The target is the HicA toxin of a toxin-antitoxin system from Bacteroidota: MIKNTSIFLSKVEDIFSEAGYTLRYEKGNFKAGYCLLKDTKVVIVNKYFNTENRIHCLIDLIKALEIDPKRLSEKSQKLLNEIFN

The starting nanobody, numbered sequentially rather than by an antibody scheme, is: EVQLVESGGGLVEAGGSLRLSCVASGLDEDGPSGAWFRQVPGQEREFVSHISKTGRLTYYADSVKGRFTISRDNAKNAMYLQMNELKPDDTAVYYCAAYGLSPGGGGMFFLRTFWGQGTQVTVSS

The predicted pose of the binder on its target:
Amino acid sequence: MIKNTSIFLSKVEDIFSEAGYTLRYEKGNFKAGYCLLKDTKVVIVNKYFNTENRIHCLIDLIKALEIDPKRLSEKSQKLLNEIFN
Amino acid sequence: EVQLVESGGGLVEAGGSLRLSCVASGLDEDGPSGAWFRQVPGQEREFVSHISKTGRLTYYADSVKGRFTISRDNAKNAMYLQMNELKPDDTAVYYCAAYGLSPGGGGMFFLRTFWGQGTQVTVSS
């Protein structure tokens, strides 16, 4: 179940950190994006999105990226399964 | 321009099988990750299944586990949903979706979600 709280947003952000991504909030004419900056995997989300929109963008990025659940903590694996339900 | 086209829907008796296809064109990358959703009029879209870009990771809603199988053929830019042991409760419009990362310059890839127009599946008793 998706919840639109700052606590839930933080848990979703943890999935990216555990998967080796650097998450940044930046101004721009986009919802969210991805790049490789040298050897760093970077995820970018629109800085002016509220908590609800940040959560939805991060979830859609999780669906777009090939995140290996075996690299995640147990807590994050459970959250990943909730995202795909 | 990216387009997703579903096909393979139709009328089938309970217990029967259908195979849905979703063919993508205009993609900036080899086969993005994809999903199937379904919708009954007056209800929210319901998640059915998801397949990762490489096909290595698959996910299913509890209501379809063991009966439906998602697969992909990246050489054809196609994604499939094999639906076995169909029930009247599976009657819906089925939509494919793709979660793409489109190039936007400067080494950046931006998230874009694409949807098909839907294909009707009707399961009679």
């Amino acid at each position: 179940m998706i919840k639109n709280t700052s606590i839930f947003l933080s848990k979703v952000e943890d999935i990216f950190s555990e998967a080796g991504y650097t998450l940044r909030y930046e101004k721009g004419n986009f919802k969210a994006g991805y790049c490789l900056l040298k050897d760093t995997k970077v995820v970018i989300v629109n800085k002016y999105f509220n908590t609800e929109n940040r959560i939805h963008c991060l979830i859609d990025l999780i669906k777009a990226l090939e995140i290996d659940p075996k690299r995640l903590s147990e807590k994050s694996q459970k959250l990943l399964n909730e995202i795909f339900n | 321009e990216v387009q997703l086209v579903e096909s393979g829907g139709g009328l089938v008796e309970a217990g029967g099988s259908l195979r849905l296809s979703c063919v993508a064109s205009g993609l900036d990358e080899d086969g993005p990750s994809g999903a199937w959703f379904r919708q009954v009029p007056g209800q929210e879209r319901e998640f059915v299944s998801h397949i990762s870009k490489t096909g290595r990771l698959t996910y299913y809603a509890d209501s379809v586990k063991g009966r439906f199988t998602i697969s992909r053929d990246n050489a054809k830019n196609a994604m499939y949903l094999q639906m076995n042991e169909l029930k009247p409760d599976d009657t819906a419009v089925y939509y494919c979706a793709a979660y793409g990362l489109s190039p936007g310059g400067g080494g950046m890839f931006f998230l874009r979600t694409f949807w098909g127009q839907g294909t009707q599946v009707t399961v009679s008793s």

All structures and effects on binding described here are computed predictions, and none has been measured in an experiment.

The first mutant swaps L to F at position 111, in the binder's CDR3, and ranks worse than the starting design. L111 rests against target A32, D60 and L61, and its backbone forms a hydrogen bond with that of A32. Phenylalanine keeps L61 but exchanges the other contacts for Y34, A64 and L65, which suggests that the ring cannot sit where leucine does. The starting design remains the template, the best design so far and the one on which the next mutant is built.

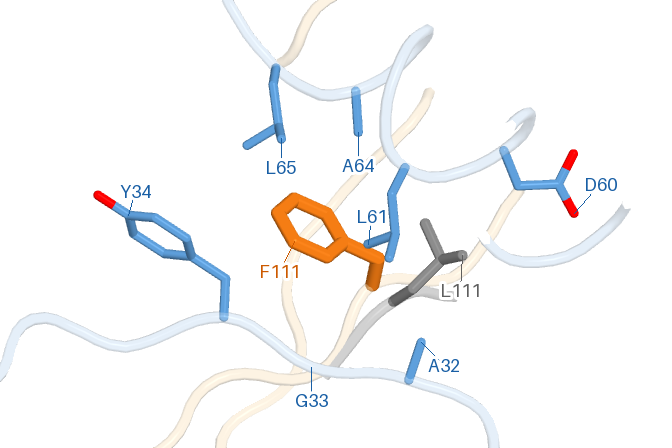
L to F at position 111, with the old side chain in gray, the new one in orange and target residues, including A32, Y34 and L61, in blue. Dashes in these pictures mark polar contacts in a single prediction; a bond that most other predictions lack is treated as absent in the text.

Three swaps together, R to F at position 56 and L to S at 57 in CDR2 with L to I at 101 in CDR3, come out far behind in the prediction. In the template, R56 grazes target E66, while L57 and L101 make nonpolar contacts with target P69 and A64, respectively. The mutant cannot be placed reliably on the target, so no single swap can be blamed.

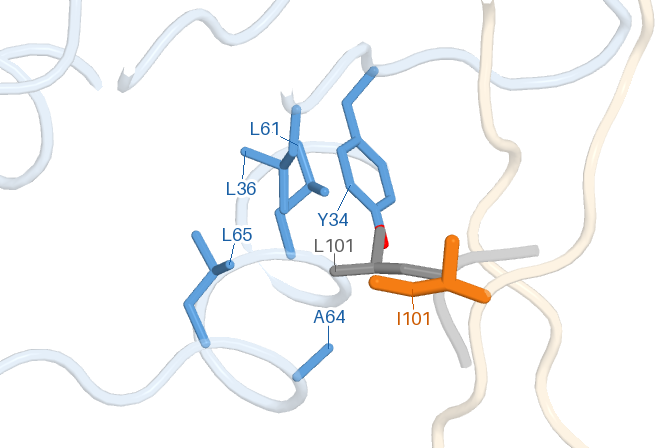
L to I at position 101, near target Y34, A64 and L65.

Combining S to R at position 52 in CDR2 with T to G at 113 in CDR3 is predicted to weaken binding greatly. S52 is hydrogen-bonded to target E66, whereas T113 only brushes target D60. Arginine could in principle pair with a glutamate, but it may be too long for a place where serine already reaches. With no dependable model of the complex, that remains a conjecture.

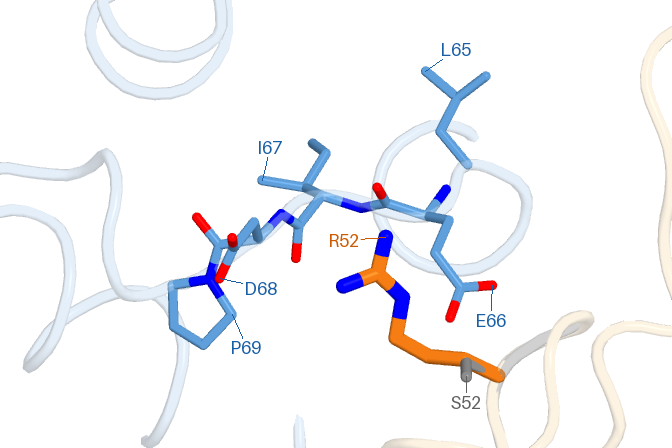
S to R at position 52, laid onto the earlier design's pose beside target L65 through P69.

With L to K at position 111, the design ranks far worse, and its position on the target becomes uncertain. Although target D60 offers a negative charge nearby, the original leucine also touches the nonpolar A32 and L61. The likely cost is that of burying a charged group among them.

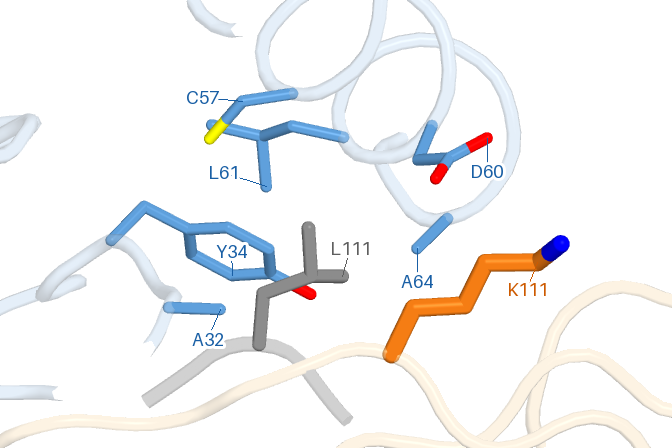
L to K at position 111, among target A32, D60 and L61.

The swap of T to K at position 54, in CDR2, also comes out far behind in the prediction. T54 lies against target E66 and forms hydrogen bonds to it through both backbone and side chain. Lysine retains only a marginal contact, and a closer approach of binder S52 to E66 does not compensate. This glutamate appears to favor short, well-placed hydrogen-bond donors over a flexible opposite charge.

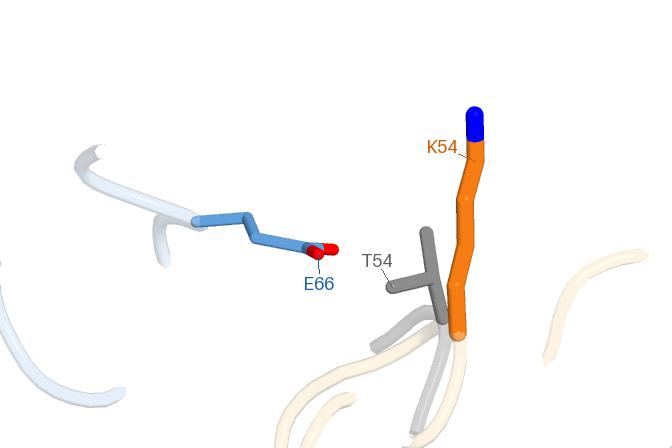
T to K at position 54, beside target E66.

Changing L to P at position 111 is predicted to strengthen binding. Proline keeps the contacts with target D60 and L61, but the backbone hydrogen bond to A32 is lost, as might be expected of a residue with no amide hydrogen. Elsewhere, binder F110 gains contact with target A32, M108 with G33, and Y59 with N81. The ring may hold CDR3 in a shape that seats the neighboring residues better. This mutant becomes the template.

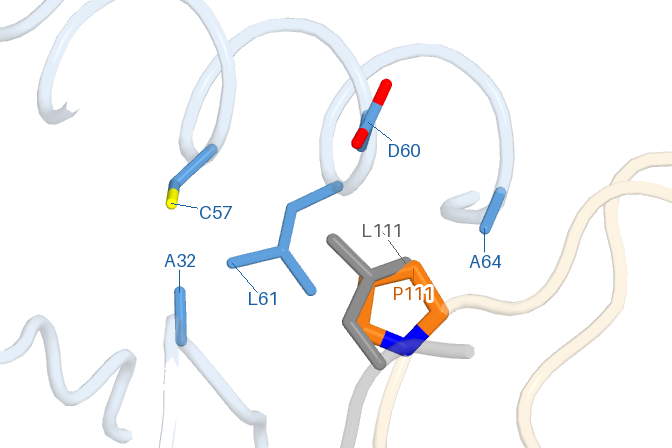
L to P at position 111, with target A32, D60 and L61.

The next mutant carries S to K at position 33 in CDR1, T to S at 54 and M to P at 108 in CDR3, and it ranks far worse. In the template, S33 is hydrogen-bonded to the backbone of target K63, T54 bonds to E66, and M108 lies across target G33, Y34, C35 and I44. Lysine may crowd the first site, and proline lacks methionine's reach, but no reliable complex is available to separate these effects.

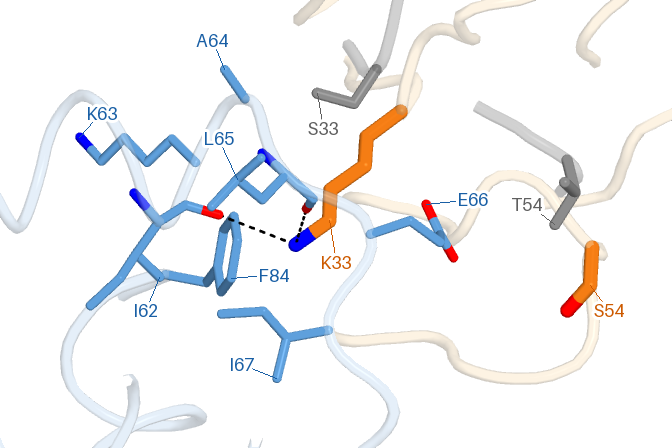
S to K at position 33 and T to S at 54, near target K63 and E66.

Pairing S to K at position 33 with L to Y at 101 is predicted to weaken binding severely, again leaving the binding mode unresolved. Both swaps enlarge residues that meet a target helix, S33 at K63 and L101 at A64. Lysine at 33 is shared with the previous mutant and is therefore suspect, although neither mutant isolates it.

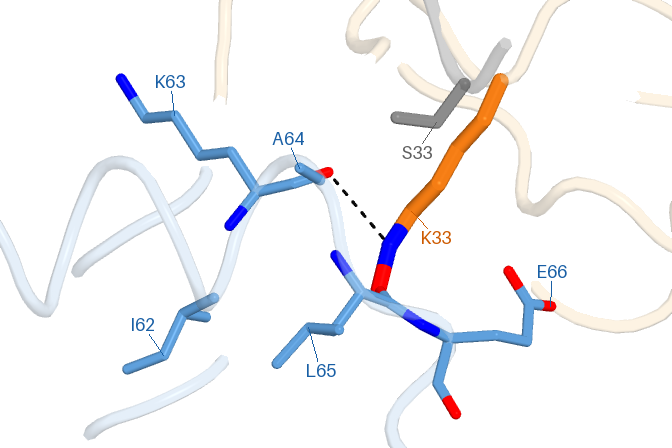
S to K at position 33, alongside target I62 through E66.

F to M at position 110, in CDR3, ranks about level with the template and is not kept. The phenyl ring covers target F30, A32 and G33, which methionine only skims, and binder M108 also loses its contact with target C35. These thinner contacts do not explain the unchanged ranking.

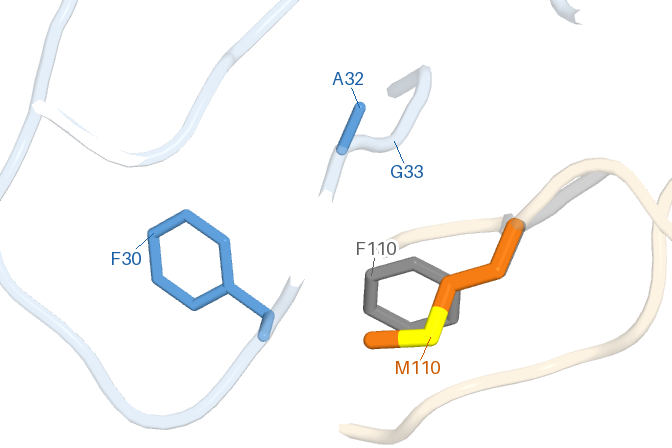
F to M at position 110, facing target F30, A32 and G33.

A mutant with Y to F at position 59 in CDR2, Y to Q at 99 in CDR3 and P to F at 111 falls far behind in the prediction. F59 keeps target F84 but loses N81, and Q99 hardly reaches K63 and A64, where the tyrosine rested. F111 trades target L61 for A64, while binder M108 loses target G33. The penalty may be shared among the swaps, although phenylalanine at 111 has already ranked worse than leucine on its own.

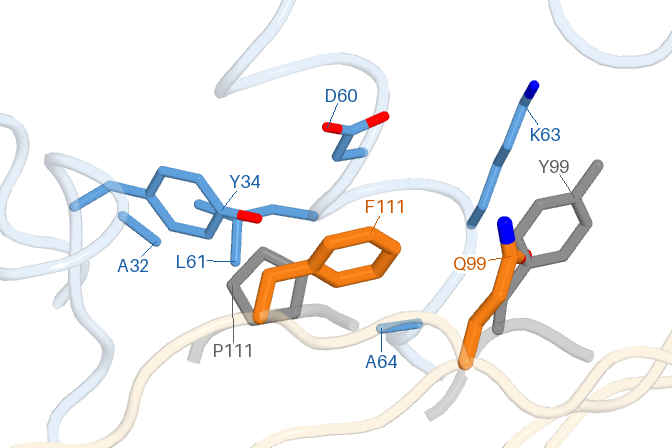
P to F at position 111 and Y to Q at 99, with target D60, L61, K63 and A64.

Within CDR2, T to S at position 54, R to K at 56 and L to N at 57 together rank better. S54 forms hydrogen bonds to target E66 through both backbone and side chain, where the template's threonine uses only its side chain. N57 preserves the contact with target P69 and adds its own hydrogen bond to E66, while neither residue at 56 touches the target steadily. Fuller hydrogen bonding around the glutamate is a plausible cause, though no swap is isolated. All three pass into the new template.

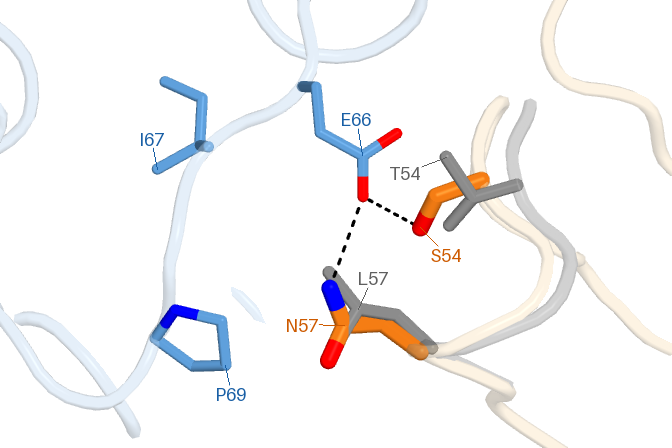
L to N at position 57 and T to S at 54, around target E66, I67 and P69.

S to A at position 52 with P to G at 111 is predicted to weaken binding sharply. Alanine lacks the hydroxyl that bonds to target E66, and glycine replaces the ring against D60 and L61 with a far more flexible residue. Either loss could matter, and the modelled complex is too uncertain to say which.

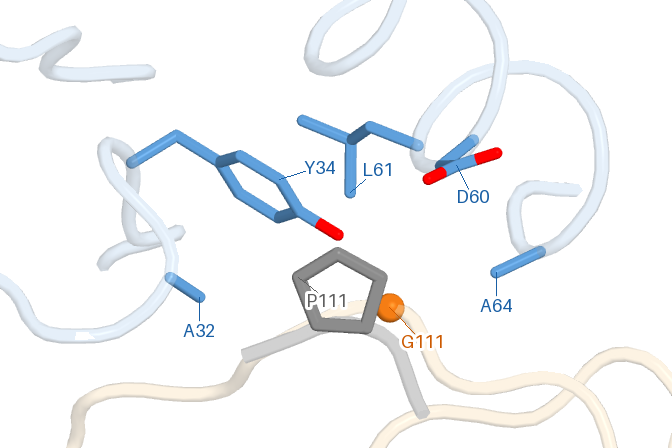
P to G at position 111, near target D60 and L61.

Swapping K to Q at position 53, in CDR2, leaves predicted binding essentially unchanged. Both residues bond to target E66 through the backbone, which probably explains why the side chain can be exchanged. Binder Y59 gains a contact with target L80 without evident benefit, and the template keeps K53.

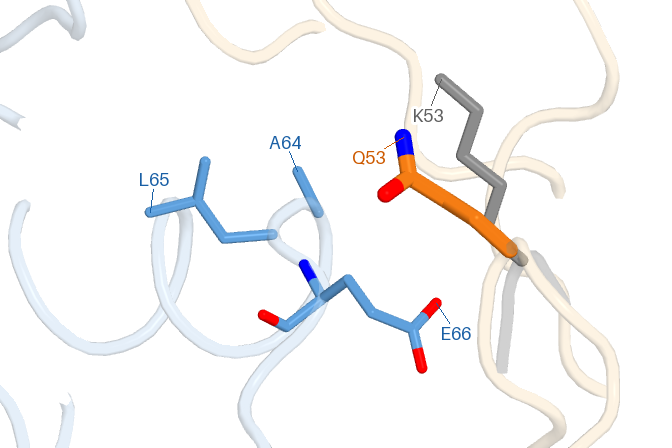
K to Q at position 53, next to target A64, L65 and E66.

The combination of N to Y at position 57 and F to Y at 109, in CDR3, comes out ahead in the prediction. Y57 gives up asparagine's hydrogen bond to target E66, but lies along the loop formed by E66, I67, D68 and P69 and forms a hydrogen bond to D68. Y109 behaves like the phenylalanine, leaning on target Y34 and pairing with its backbone. The contacts point to position 57 as the likelier source of the gain, although the swaps are not tested apart. Both tyrosines join the template.

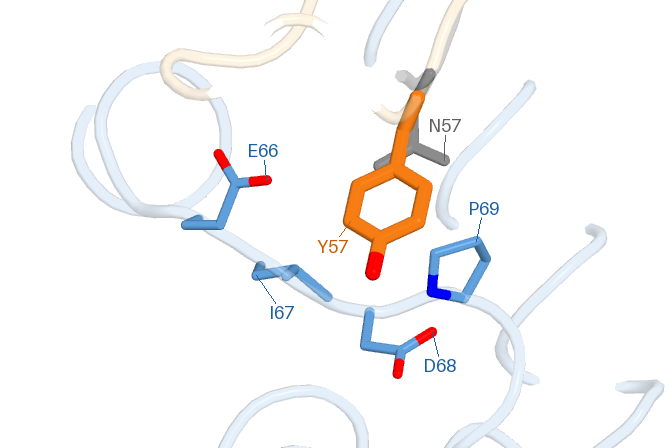
N to Y at position 57, with target E66, I67, D68 and P69.

With L to I at position 101 and G to R at 107, both in CDR3, the design ranks about the same. I101 reaches target L65 as well as A64, while R107 stays at the fringe of target Y34, C35 and L37. Binder M108 loses target C35, so small gains and losses may cancel. Neither swap is retained.

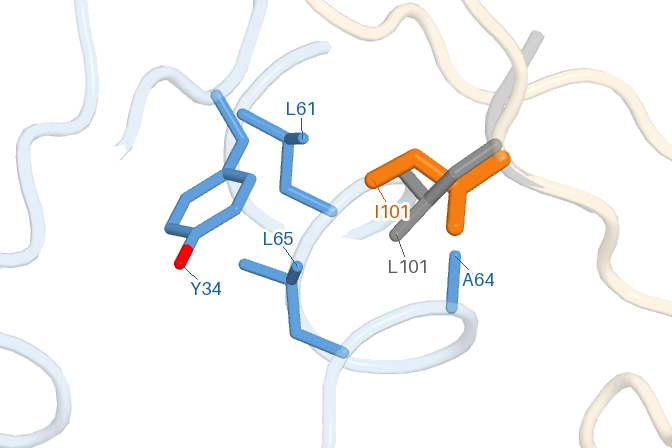
L to I at position 101, beside target L61, A64 and L65.

K to G at position 56, L to N at 101 and G to R at 107 together rank far worse. G56 loses a faint contact with target E66, and R107 settles against target L37. N101 leaves target A64 to touch Y34 and form a hydrogen bond with it. Since R107 is tolerated in the preceding mutant, the loss of nonpolar contact at 101 or added flexibility at 56 is the more probable cause. A new hydrogen bond is evidently no guarantee of improvement.

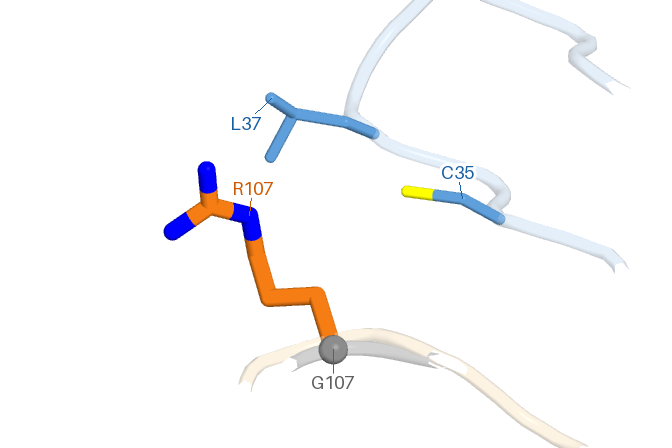
G to R at position 107, near target C35 and L37.

The single swap of P to I at position 111 is predicted to weaken binding greatly. Isoleucine keeps target L61, loses D60 and takes up Y34 and A64, with a backbone hydrogen bond to Y34. Binder H50 gains a hydrogen bond to the backbone of target K63, but L101 loses A64, and M108 loses G33 and I44. The branched residue seems to make its contacts by rearranging CDR3 at its neighbors' expense.

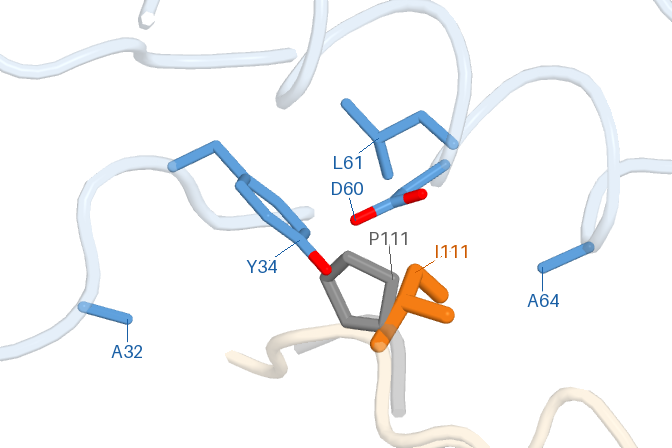
P to I at position 111, among target Y34, D60, L61 and A64.

A mutant with L to V at position 101 and G to E at 107 comes out behind in the prediction. The shorter valine only grazes target A64 and Y34, and the glutamate remains at the edge of Y34, C35 and L36. Binder M108 also loses target C35. Reduced nonpolar contact is a reasonable explanation, although an effect of the new charge cannot be excluded.

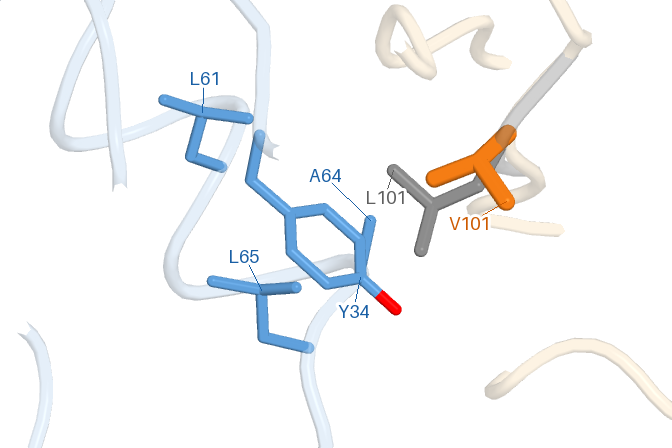
L to V at position 101, with target Y34, A64 and L65.

P to V at position 111 ranks worse than the template. Valine holds target D60 and L61, adds Y34 and A64, and bonds to Y34 through its backbone. However, binder Y109 loses its backbone pairing with Y34, and M108 loses target G33 and I44. As with isoleucine, extra contacts at 111 appear not to repay the disturbance to the rest of the loop.

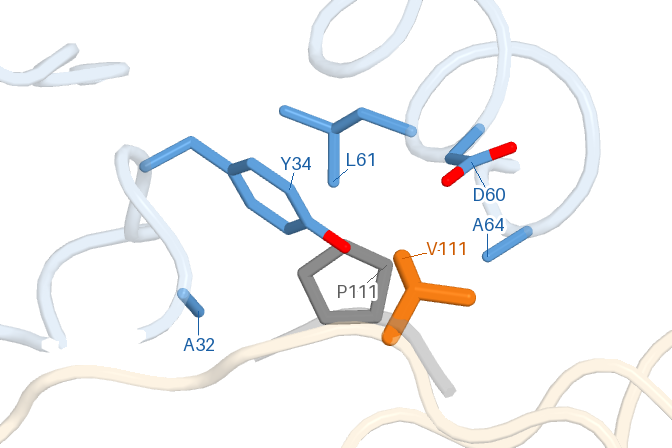
P to V at position 111, beside target Y34, D60, L61 and A64.

The best design overall is the template carrying T to S at position 54, R to K at 56, L to Y at 57, F to Y at 109 and L to P at 111. It ranks far better than the starting nanobody, and its interface is predicted with confidence.

Its sequence is: EVQLVESGGGLVEAGGSLRLSCVASGLDEDGPSGAWFRQVPGQEREFVSHISKSGKYTYYADSVKGRFTISRDNAKNAMYLQMNELKPDDTAVYYCAAYGLSPGGGGMYFPRTFWGQGTQVTVSS

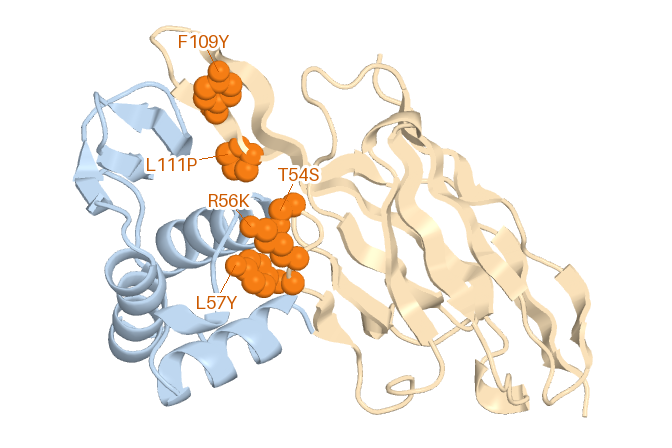
The whole final complex, with the target in pale blue, the binder in pale orange and the side chains that differ from the start as orange spheres.

The predictions favor a binder that surrounds target E66 with short hydrogen-bond donors from CDR2, namely the hydroxyls of S52 and S54 and the backbone at 53 and 54. Beside them, they favor tyrosine at 57, whose ring can follow the target loop from E66 to P69 and whose hydroxyl suits the acidic D68. A small polar residue at binder position 33 meets the backbone of target K63, and the binder's aromatic F47, H50 and Y59 gather around target F84, though none of these positions is varied alone.

In CDR3, the preference is for proline at 111 against target D60 and L61, a long nonpolar side chain at 108 over G33, C35 and I44, and an aromatic residue at 109 whose backbone pairs with target Y34. Tyrosine at 99 and leucine or isoleucine at 101 cover the target helix around A64. There is some latitude at binder positions 53, 107 and 110.

The predictions disfavor lysine at 54 or 111 and bulky or branched replacements for P111. On the less direct evidence of combined swaps, they also disfavor long basic residues at 33 and 52 and shorter or polar residues at 101. An opposite charge or an added contact is not expected to help when it displaces the hydrogen bonds to E66 or unseats the neighboring residues of CDR3.